# Mutations in a minibinder against an SMI1-KNR4 protein

The target is an SMI1-KNR4 cell-wall protein from Bacillaceae, possibly a single domain of it. The binding site spans helices, strands and loops, and mixes acidic side chains with aromatic and aliphatic ones. All structures and mutation effects described here come from computational prediction, not from measurement.

Target sequence: MVYKEILKKIHDTPTDYKFDKLIDSVIDEDSMLDGIPQDYINFLKEVGYGSVSDGYFMFYGGLIEADEIYDANDNPEIKNILLFGDNFSGDAIGFQTTNNWSIVEIWHEDLSIIPRDEKSFRELAERIFLREL

Starting binder, 80 residues: RRERIRQRYQMRFENQFSGMTPEEIEEYMEDFEALEEEYYSTTDEEEKNEILFALFRPIFSPEYGELLLEVAEEKLERLR

Computed backbone of the complex, before any changes:
């Protein structure tokens, strides 16, 4: 089990960490994507989807194409990004599939794509659960 | 997928409405009904987008405006 500490926080403080489990058929759809980080798939399996409290961050129930959320006419480069969550204010985080699935942010005002320093999804998720994003 | 987008909006609205008093929710419902009627009565896409922005702030995608309205209706109905 990769996410023991995150699961403990969810169990201990459910008013702050509101998460639901996903069924395997939903997860299988994303697990077939070539190159998808395994620690993200493990997060979907072990943790699921939900919110870190007070509108801090929302983890989606699977990857969403960025051009389903944002208008790609404003920045066509977002078409290569699959999103896993946002800050409830329109700034989202996802994987840039054309750059080894590295973690990037999209800022809603200008759709700028900002690289994140985290080396893995797991590192980022742990920071989010500590509210250190 | 449409279901993932619906789920995203459901979480968004739950967060938004849980931070509101019953009086604020009542006022929002009145504004929502008026603006929703206006949304469906206009054909101007820029005006439609302004209505969605007024109801949902900057966290919407215009492409999914009707889904956004549908999810908001469902959530508000449960608060009634």
């Amino acid at each position: 089990m990769v996410y023991k500490e995150i699961l403990k926080k969810i169990h201990d403080t459910p008013t702050d960490y509101k998460f639901d489990k996903l069924i395997d058929s939903v997860i299988d759809e994303d697990s077939m994507l070539d190159g998808i980080p395994q620690d993200y798939i493990n997060f979907l399996k072990e943790v699921g989807y939900g919110s870190v409290s007070d509108g801090y961050f929302m983890f989606y129930g699977g990857l969403i194409e960025a051009d389903e959320i944002y208008d790609a006419n404003d920045n066509p480069e977002i078409k290569n990004i699959l999103l896993f969550g946002d800050n409830f204010s329109g700034d989202a985080i996802g994987f840039q599939t054309t750059n080894n699935w590295s973690i990037v942010e999209i800022w809603h005002e200008d759709l700028s794509i900002i690289p994140r320093d985290e080396k893995s999804f797991r590192e980022l998720a742990e920071r989010i659960f500590l509210r250190e994003l | 997928r449409r279901e993932r987008i619906r789920q995203r909006y459901q979480m968004r609205f739950e967060n938004q409405f849980s931070g509101m008093t019953p009086e604020e929710i009542e006022e929002y419902m009145e504004d929502f009904e008026a603006l929703e009627e206006e949304y469906y009565s206009t054909t101007d896409e820029e005006e439609k987008n302004e209505i969605l922005f007024a109801l949902f702030r900057p966290i919407f995608s215009p492409e999914y405006g009707e889904l956004l309205l549908e999810v908001a209706e469902e959530k508000l109905e449960r608060l009634r």

Initially, binder helix 1 supplies most contacts. Its R4 and R8 form salt bridges with target D30 and D86, respectively, while its M11 rests on target Y49, G50 and M58. A binder loop, including P58, S61 and Y64, meets target H108, I69 and E68. All mutations are in the binder, and each variant is built on the baseline, the best design up to that point.

## P58E and Y64N

P58E with Y64N makes predicted binding weaker. In the baseline, binder P58 lies against target H108, and binder Y64 hydrogen-bonds to target E68. The variant cannot be placed reliably, so its contacts are unknown and neither mutation can be singled out.

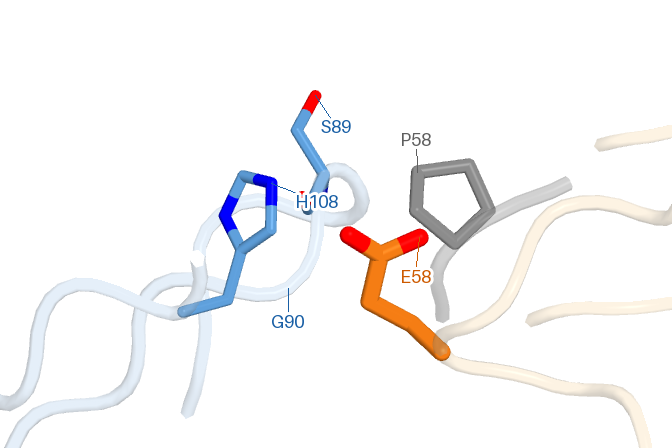
P58E near target S89, G90 and H108, with the old side chain gray, the new one orange and target residues blue. Each close-up shows one of several predicted models, with close polar atoms joined by dashes; some don't hold up in repeat predictions, and the text doesn't count them.

## R8L and S61W

Predicted binding after R8L and S61W is worse than the baseline's. Binder R8 normally touches target M58, Y60 and I69, hydrogen-bonds to Y60 and pairs with D86. Leucine cannot make those polar interactions, and tryptophan adds bulk where binder S61 meets target I69. Either could matter, as no dependable pose emerges.

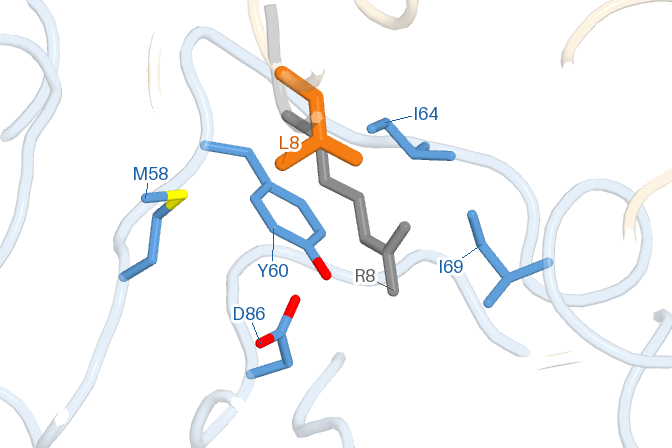
R8L with target M58, Y60, I64, I69 and D86.

## R4H and S61R

With R4H and S61R, expected affinity is essentially unaltered. Binder H4 stays against target G62 and I64 but loses the D30 salt bridge and the hydrogen bond to the L63 backbone. Binder R61 adds hydrogen bonds to the backbone of target D67 and Y70, which may offset the loss. The baseline is kept.

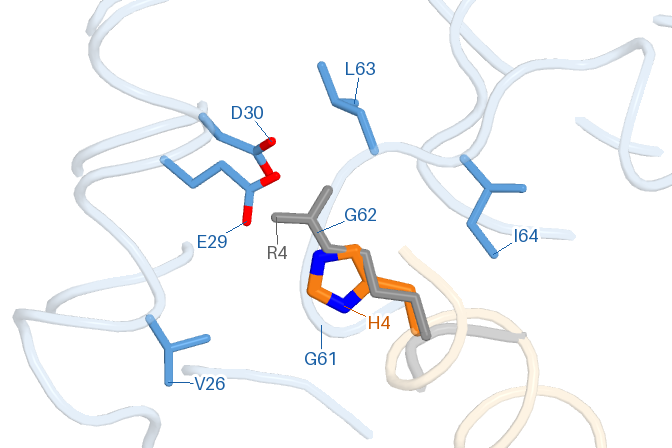
R4H with target D30, G62, L63 and I64.

## I5V and R57G

I5V with R57G makes predicted binding stronger, and both are carried forward. The shorter binder V5 keeps contact with target E68 but leaves I64, while position 57 has no persistent contact before or after. Binder R4 gains a hydrogen bond to the target V26 backbone. A small shift in fit may be responsible, but the contacts offer no clear explanation.

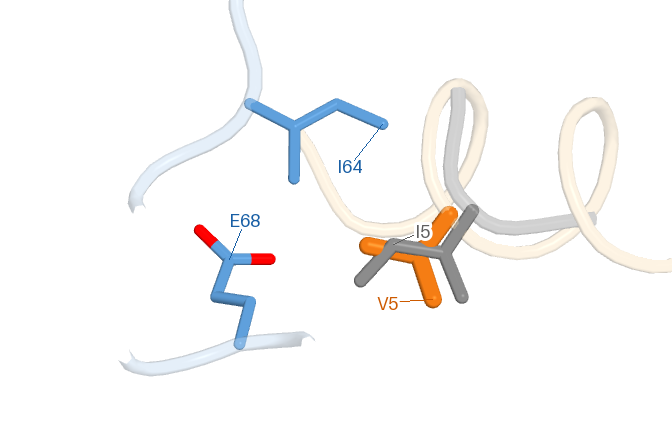
I5V beside target I64 and E68.

## R1N, Q7I, M11I and I59H

After R1N, Q7I, M11I and I59H, modelled binding falls below the baseline's, and the pose is uncertain. Binder R1 only grazes the target. Isoleucine, however, cannot reproduce the hydrogen bond from binder Q7 to the target G61 backbone, and may fit target Y49, G50 and M58 less well than flexible M11. Histidine also adds polarity where binder I59 meets target G90.

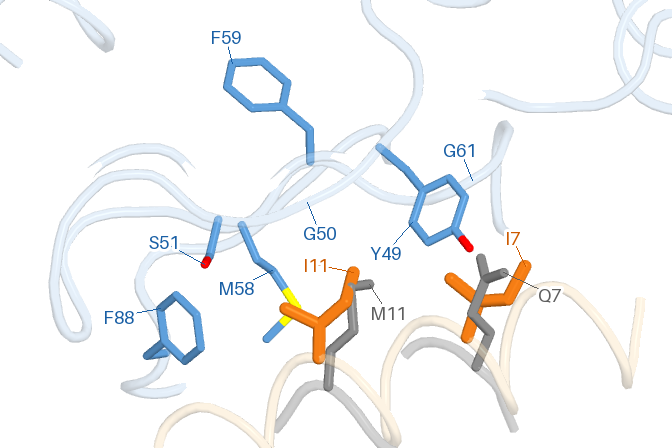
M11I and Q7I with target Y49, G50, M58 and G61.

## V5I and S61N

V5I and S61N leave expected affinity about level, and are not retained. Binder I5 regains target I64, while R4 loses its bond to target V26. Binder N61 hydrogen-bonds to the target E68 backbone, replacing serine's contacts with I69 and Y70. Since restoring isoleucine costs nothing evident here, valine may not explain the earlier gain.

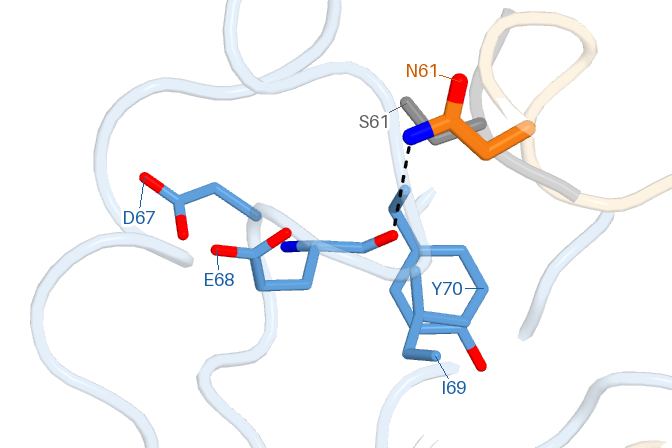
S61N with target E68, I69 and Y70.

## S61A and Y64N

S61A with Y64N makes predicted binding no different, so the baseline stands. Binder A61 preserves the backbone-to-backbone hydrogen bond with target I69, which needs no serine hydroxyl. Binder N64 gives up tyrosine's packing against target E68 but hydrogen-bonds to that residue's backbone.

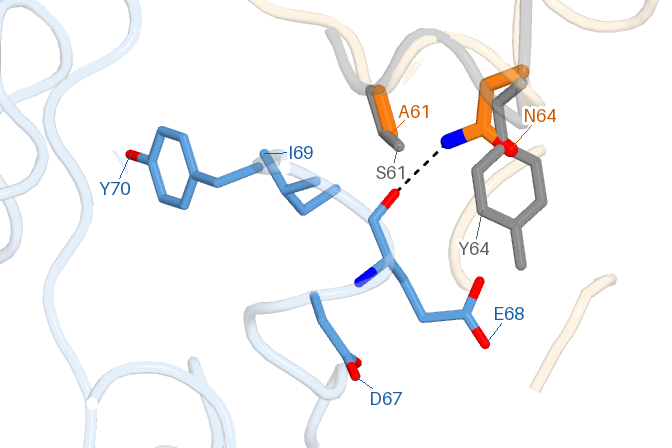
S61A and Y64N along target D67, E68, I69 and Y70.

## Q7H and R12I

Computed binding after Q7H and R12I is on par with the baseline's, and neither is adopted. Binder H7 still rests on target Y49, without the hydrogen bond to G61. Binder R12 only brushes target M58 and F88 in this baseline, whereas I12 settles against M58. This nonpolar contact may compensate for the loss.

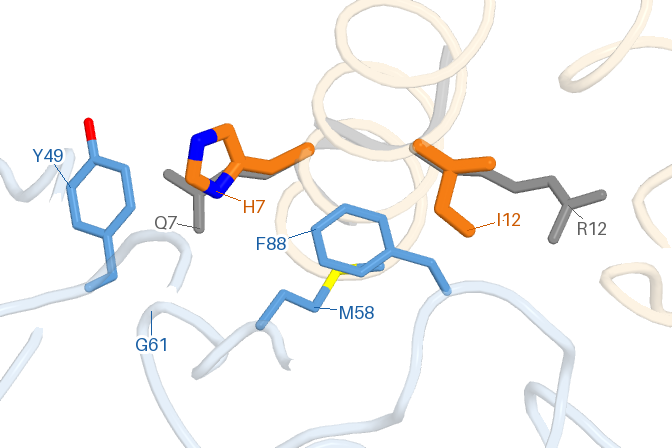
Q7H and R12I with target Y49, M58, G61 and F88.

## R1E and I59V

For R1E and I59V, expected affinity is about unchanged, and the baseline is kept. Binder position 1 remains at the fringe, near target E68, which may explain why charge reversal is tolerated. Binder V59 keeps the contact with target G90 and adds H108, so a smaller nonpolar side chain appears to fit.

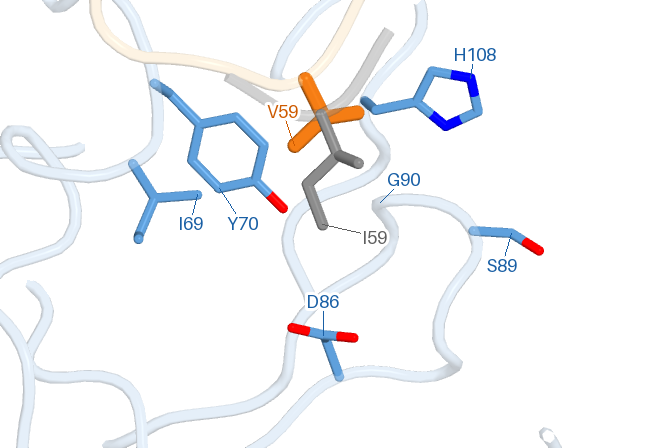
I59V near target G90 and H108.

## Y9F, M11A, R12M and I59D

Together, Y9F, M11A, R12M and I59D make predicted binding much weaker, with no reliable placement. Binder Y9 and R12 have little target contact to lose. Likelier causes are truncating binder M11, which covers target Y49, G50 and M58, and placing a carboxylate at binder position 59, near target G90 and acidic D86. Neither change is tested alone.

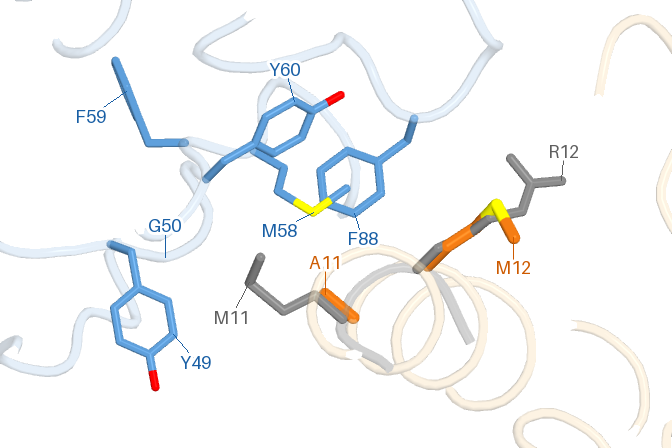
M11A and R12M with target Y49, G50, M58 and F88.

## R4H and R12P

Modelled binding after R4H and R12P is far worse than the baseline's, and the pose is unresolved. Binder R4 pairs with target E29 and D30 in this baseline, which mostly neutral histidine would do poorly. Yet R4H and R12I were each tolerated in other combinations. This points toward proline, which lacks a backbone NH and could disrupt binder helix 1.

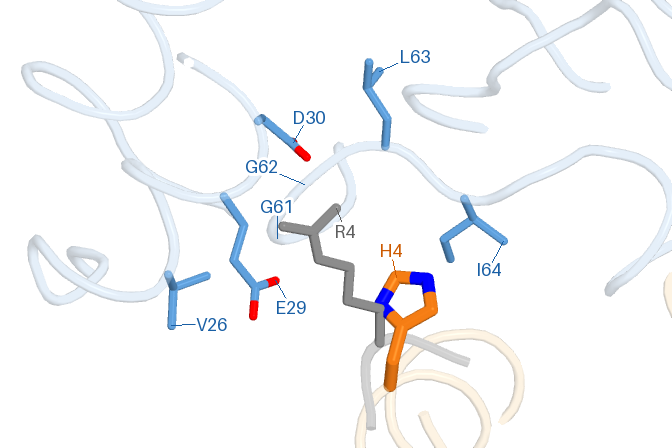
R4H near target V26, E29 and D30, with the variant laid onto the earlier design's pose.

## Y9W and I59P

With Y9W and I59P, expected affinity is greatly improved, and this variant becomes the baseline. Binder position 9 makes no lasting target contact as either residue. Binder P59 keeps target G90 and adds Y70 and H108. Nearby, binder F60 and S61 gain hydrogen bonds to the backbone of target I69 and D67, respectively. Proline may hold the loop in a complementary shape, although W9 could contribute through the binder's fold.

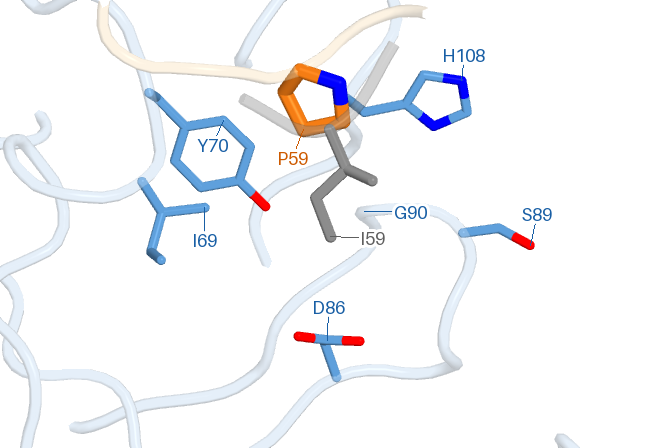
I59P with target Y70, G90 and H108.

## N15H, N49R, P58E and S61A

N15H, N49R, P58E and S61A make predicted binding stronger, and all are carried forward. Binder H15 keeps target F88, adds G55 and hydrogen-bonds to D54. On binder helix 3, R49 forms salt bridges with target D71 and D74, where asparagine had no stable contact.

Binder E58 trades a glancing contact with target H108 for contact with S89 and a hydrogen bond to the G90 backbone. Binder A61 loses the bond to target D67 but keeps the backbone bond with I69. The new polar contacts plausibly help, though their shares are unknown. P58E also appeared in a variant with weaker predicted binding, so context may matter.

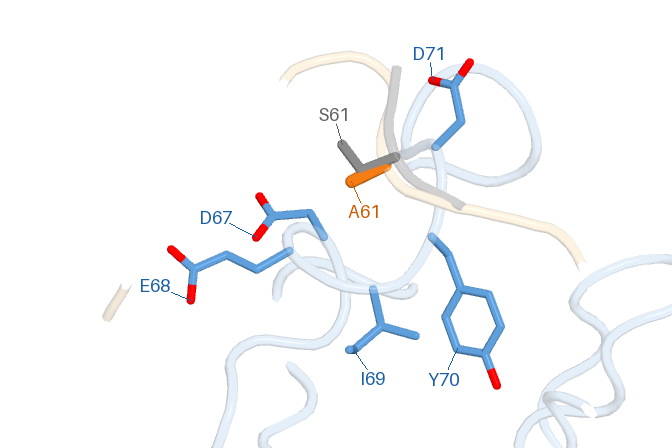
S61A with target D67, E68 and I69.

## V5D, E58V, F60A and P62Y

After V5D, E58V, F60A and P62Y, computed binding is far below the baseline's, and the binder adopts a different pose. Binder D5 hydrogen-bonds to the target E65 backbone but sits near the negative charges of E65 and E68. Binder V58 lies against target D86 and loses the G90 hydrogen bond. Binder A60 touches target I69, while Y62 loses proline's contact with target D71. Repulsion and loop rearrangement may both contribute.

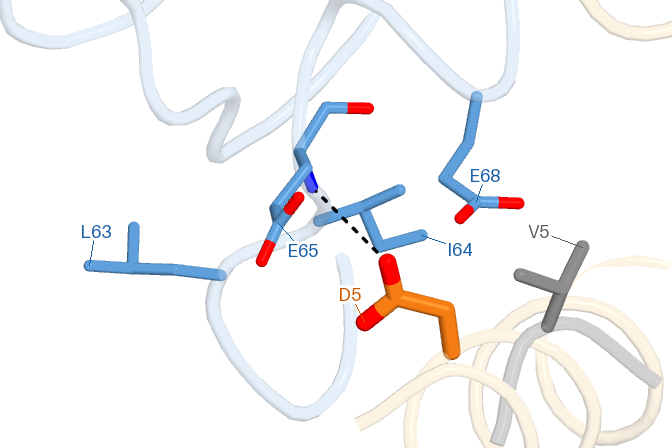
V5D near target I64, E65 and E68, with the old binder laid onto the new pose.

## R8V and F60L

With R8V and F60L, expected affinity is severely compromised. Binder V8 touches target Y60 and I64 but loses M58 and the D86 salt bridge. Binder Q7 and M11 also lose contacts with target G61 and Y49, respectively. Binder L60, like phenylalanine, only skims target I69, Y70 and D71, making the loss of arginine the likelier cause.

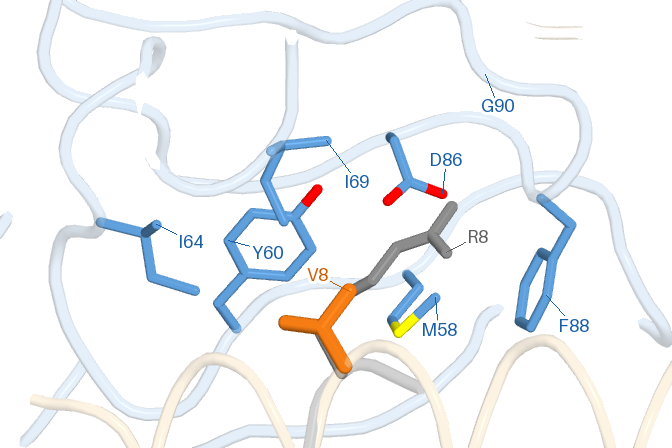
R8V with target M58, Y60, I64 and D86.

## R8V and Y64N

R8V with Y64N makes predicted binding much weaker. Binder V8 retains only target Y60. Binder R12 takes over the salt bridge with target D86, but releases the F88 backbone. Binder N64 bonds to the target E68 backbone, as it did when tolerated earlier. This again implicates position 8, where arginine offers both nonpolar reach and a charged tip.

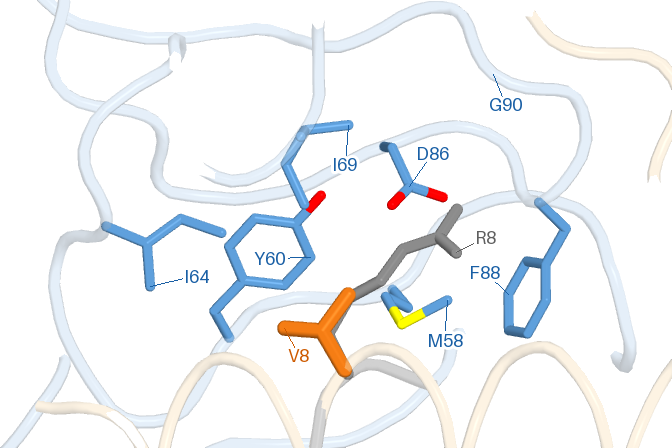
R8V with target M58, Y60, D86 and F88.

## Q16M and F60L

Modelled binding after Q16M and F60L is worse than the baseline's. Binder position 16 stays clear of the target, while L60 moves against target I69. Binder R8 shifts from target M58 toward I64 and I69, and binder E58 and P59 lose target S89 and Y70, respectively. Phenylalanine may support the loop's shape, but the contacts do not settle the cause.

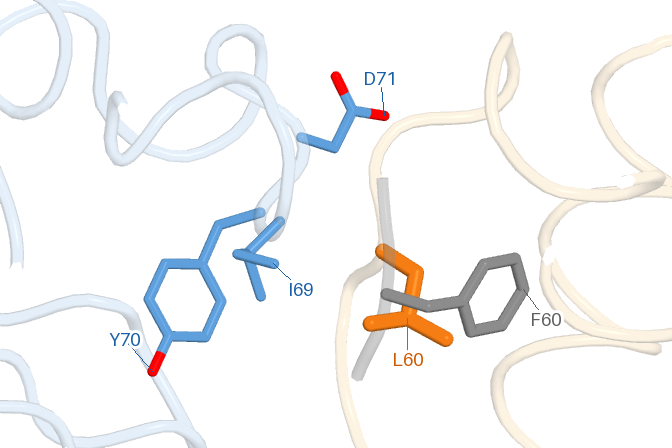
F60L beside target I69, Y70 and D71.

## E50R and F53K

For E50R and F53K, expected affinity is reduced. Neither position on binder helix 3 holds a target contact before or after, yet binder R49 loses its salt bridges with target D71 and D74. Crowding positive charges around R49, or removing a phenylalanine that may support the fold, could displace it.

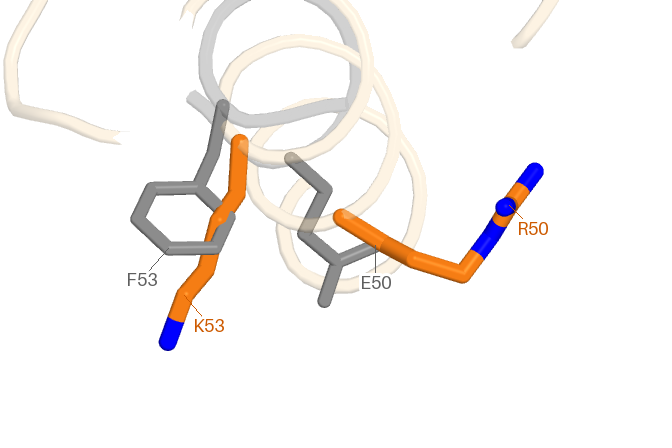
F53K and E50R, with no target residue close enough to be drawn.

## The final design

The best design carries I5V, Y9W, N15H, N49R, R57G, P58E, I59P and S61A. Its predicted binding is far stronger than that of the start, and its interface is modelled with confidence.

Final sequence: RRERVRQRWQMRFEHQFSGMTPEEIEEYMEDFEALEEEYYSTTDEEEKREILFALFGEPFAPEYGELLLEVAEEKLERLR

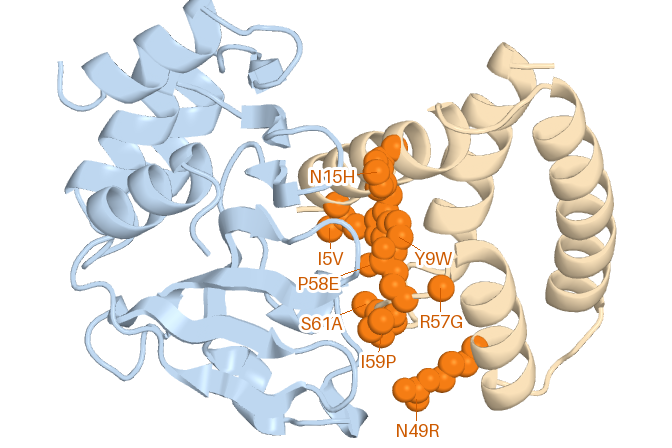
The final complex, with the target pale blue, the binder pale orange and side chains that differ from the start as orange spheres.

## What the predictions favor

The predictions favor a helix and an adjoining contact loop, with arginines placed to reach particular target carboxylates. Binder R8 has the strongest support, spanning target M58 and Y60 to pair with D86. Binder R4 meets target E29 and D30, though histidine can be tolerated there, and binder R49 reaches target D71 and D74. A long nonpolar side chain at binder position 11 appears to suit target Y49, G50 and M58, while histidine at 15 meets target D54 and F88.

In the binder loop, the favored arrangement has proline at 59 against target Y70 and H108, glutamate at 58 bonding to the target G90 backbone, and phenylalanine retained at 60. Position 61 accepts several side chains, with alanine sufficient for the backbone bond to target I69.

The predictions discourage aliphatic replacements for binder R8, replacing M11 with alanine or isoleucine, proline within helix 1, aspartate at binder positions 5 or 59, and the added positive charges at 50 and 53. All these preferences are inferred from mutations made in combination.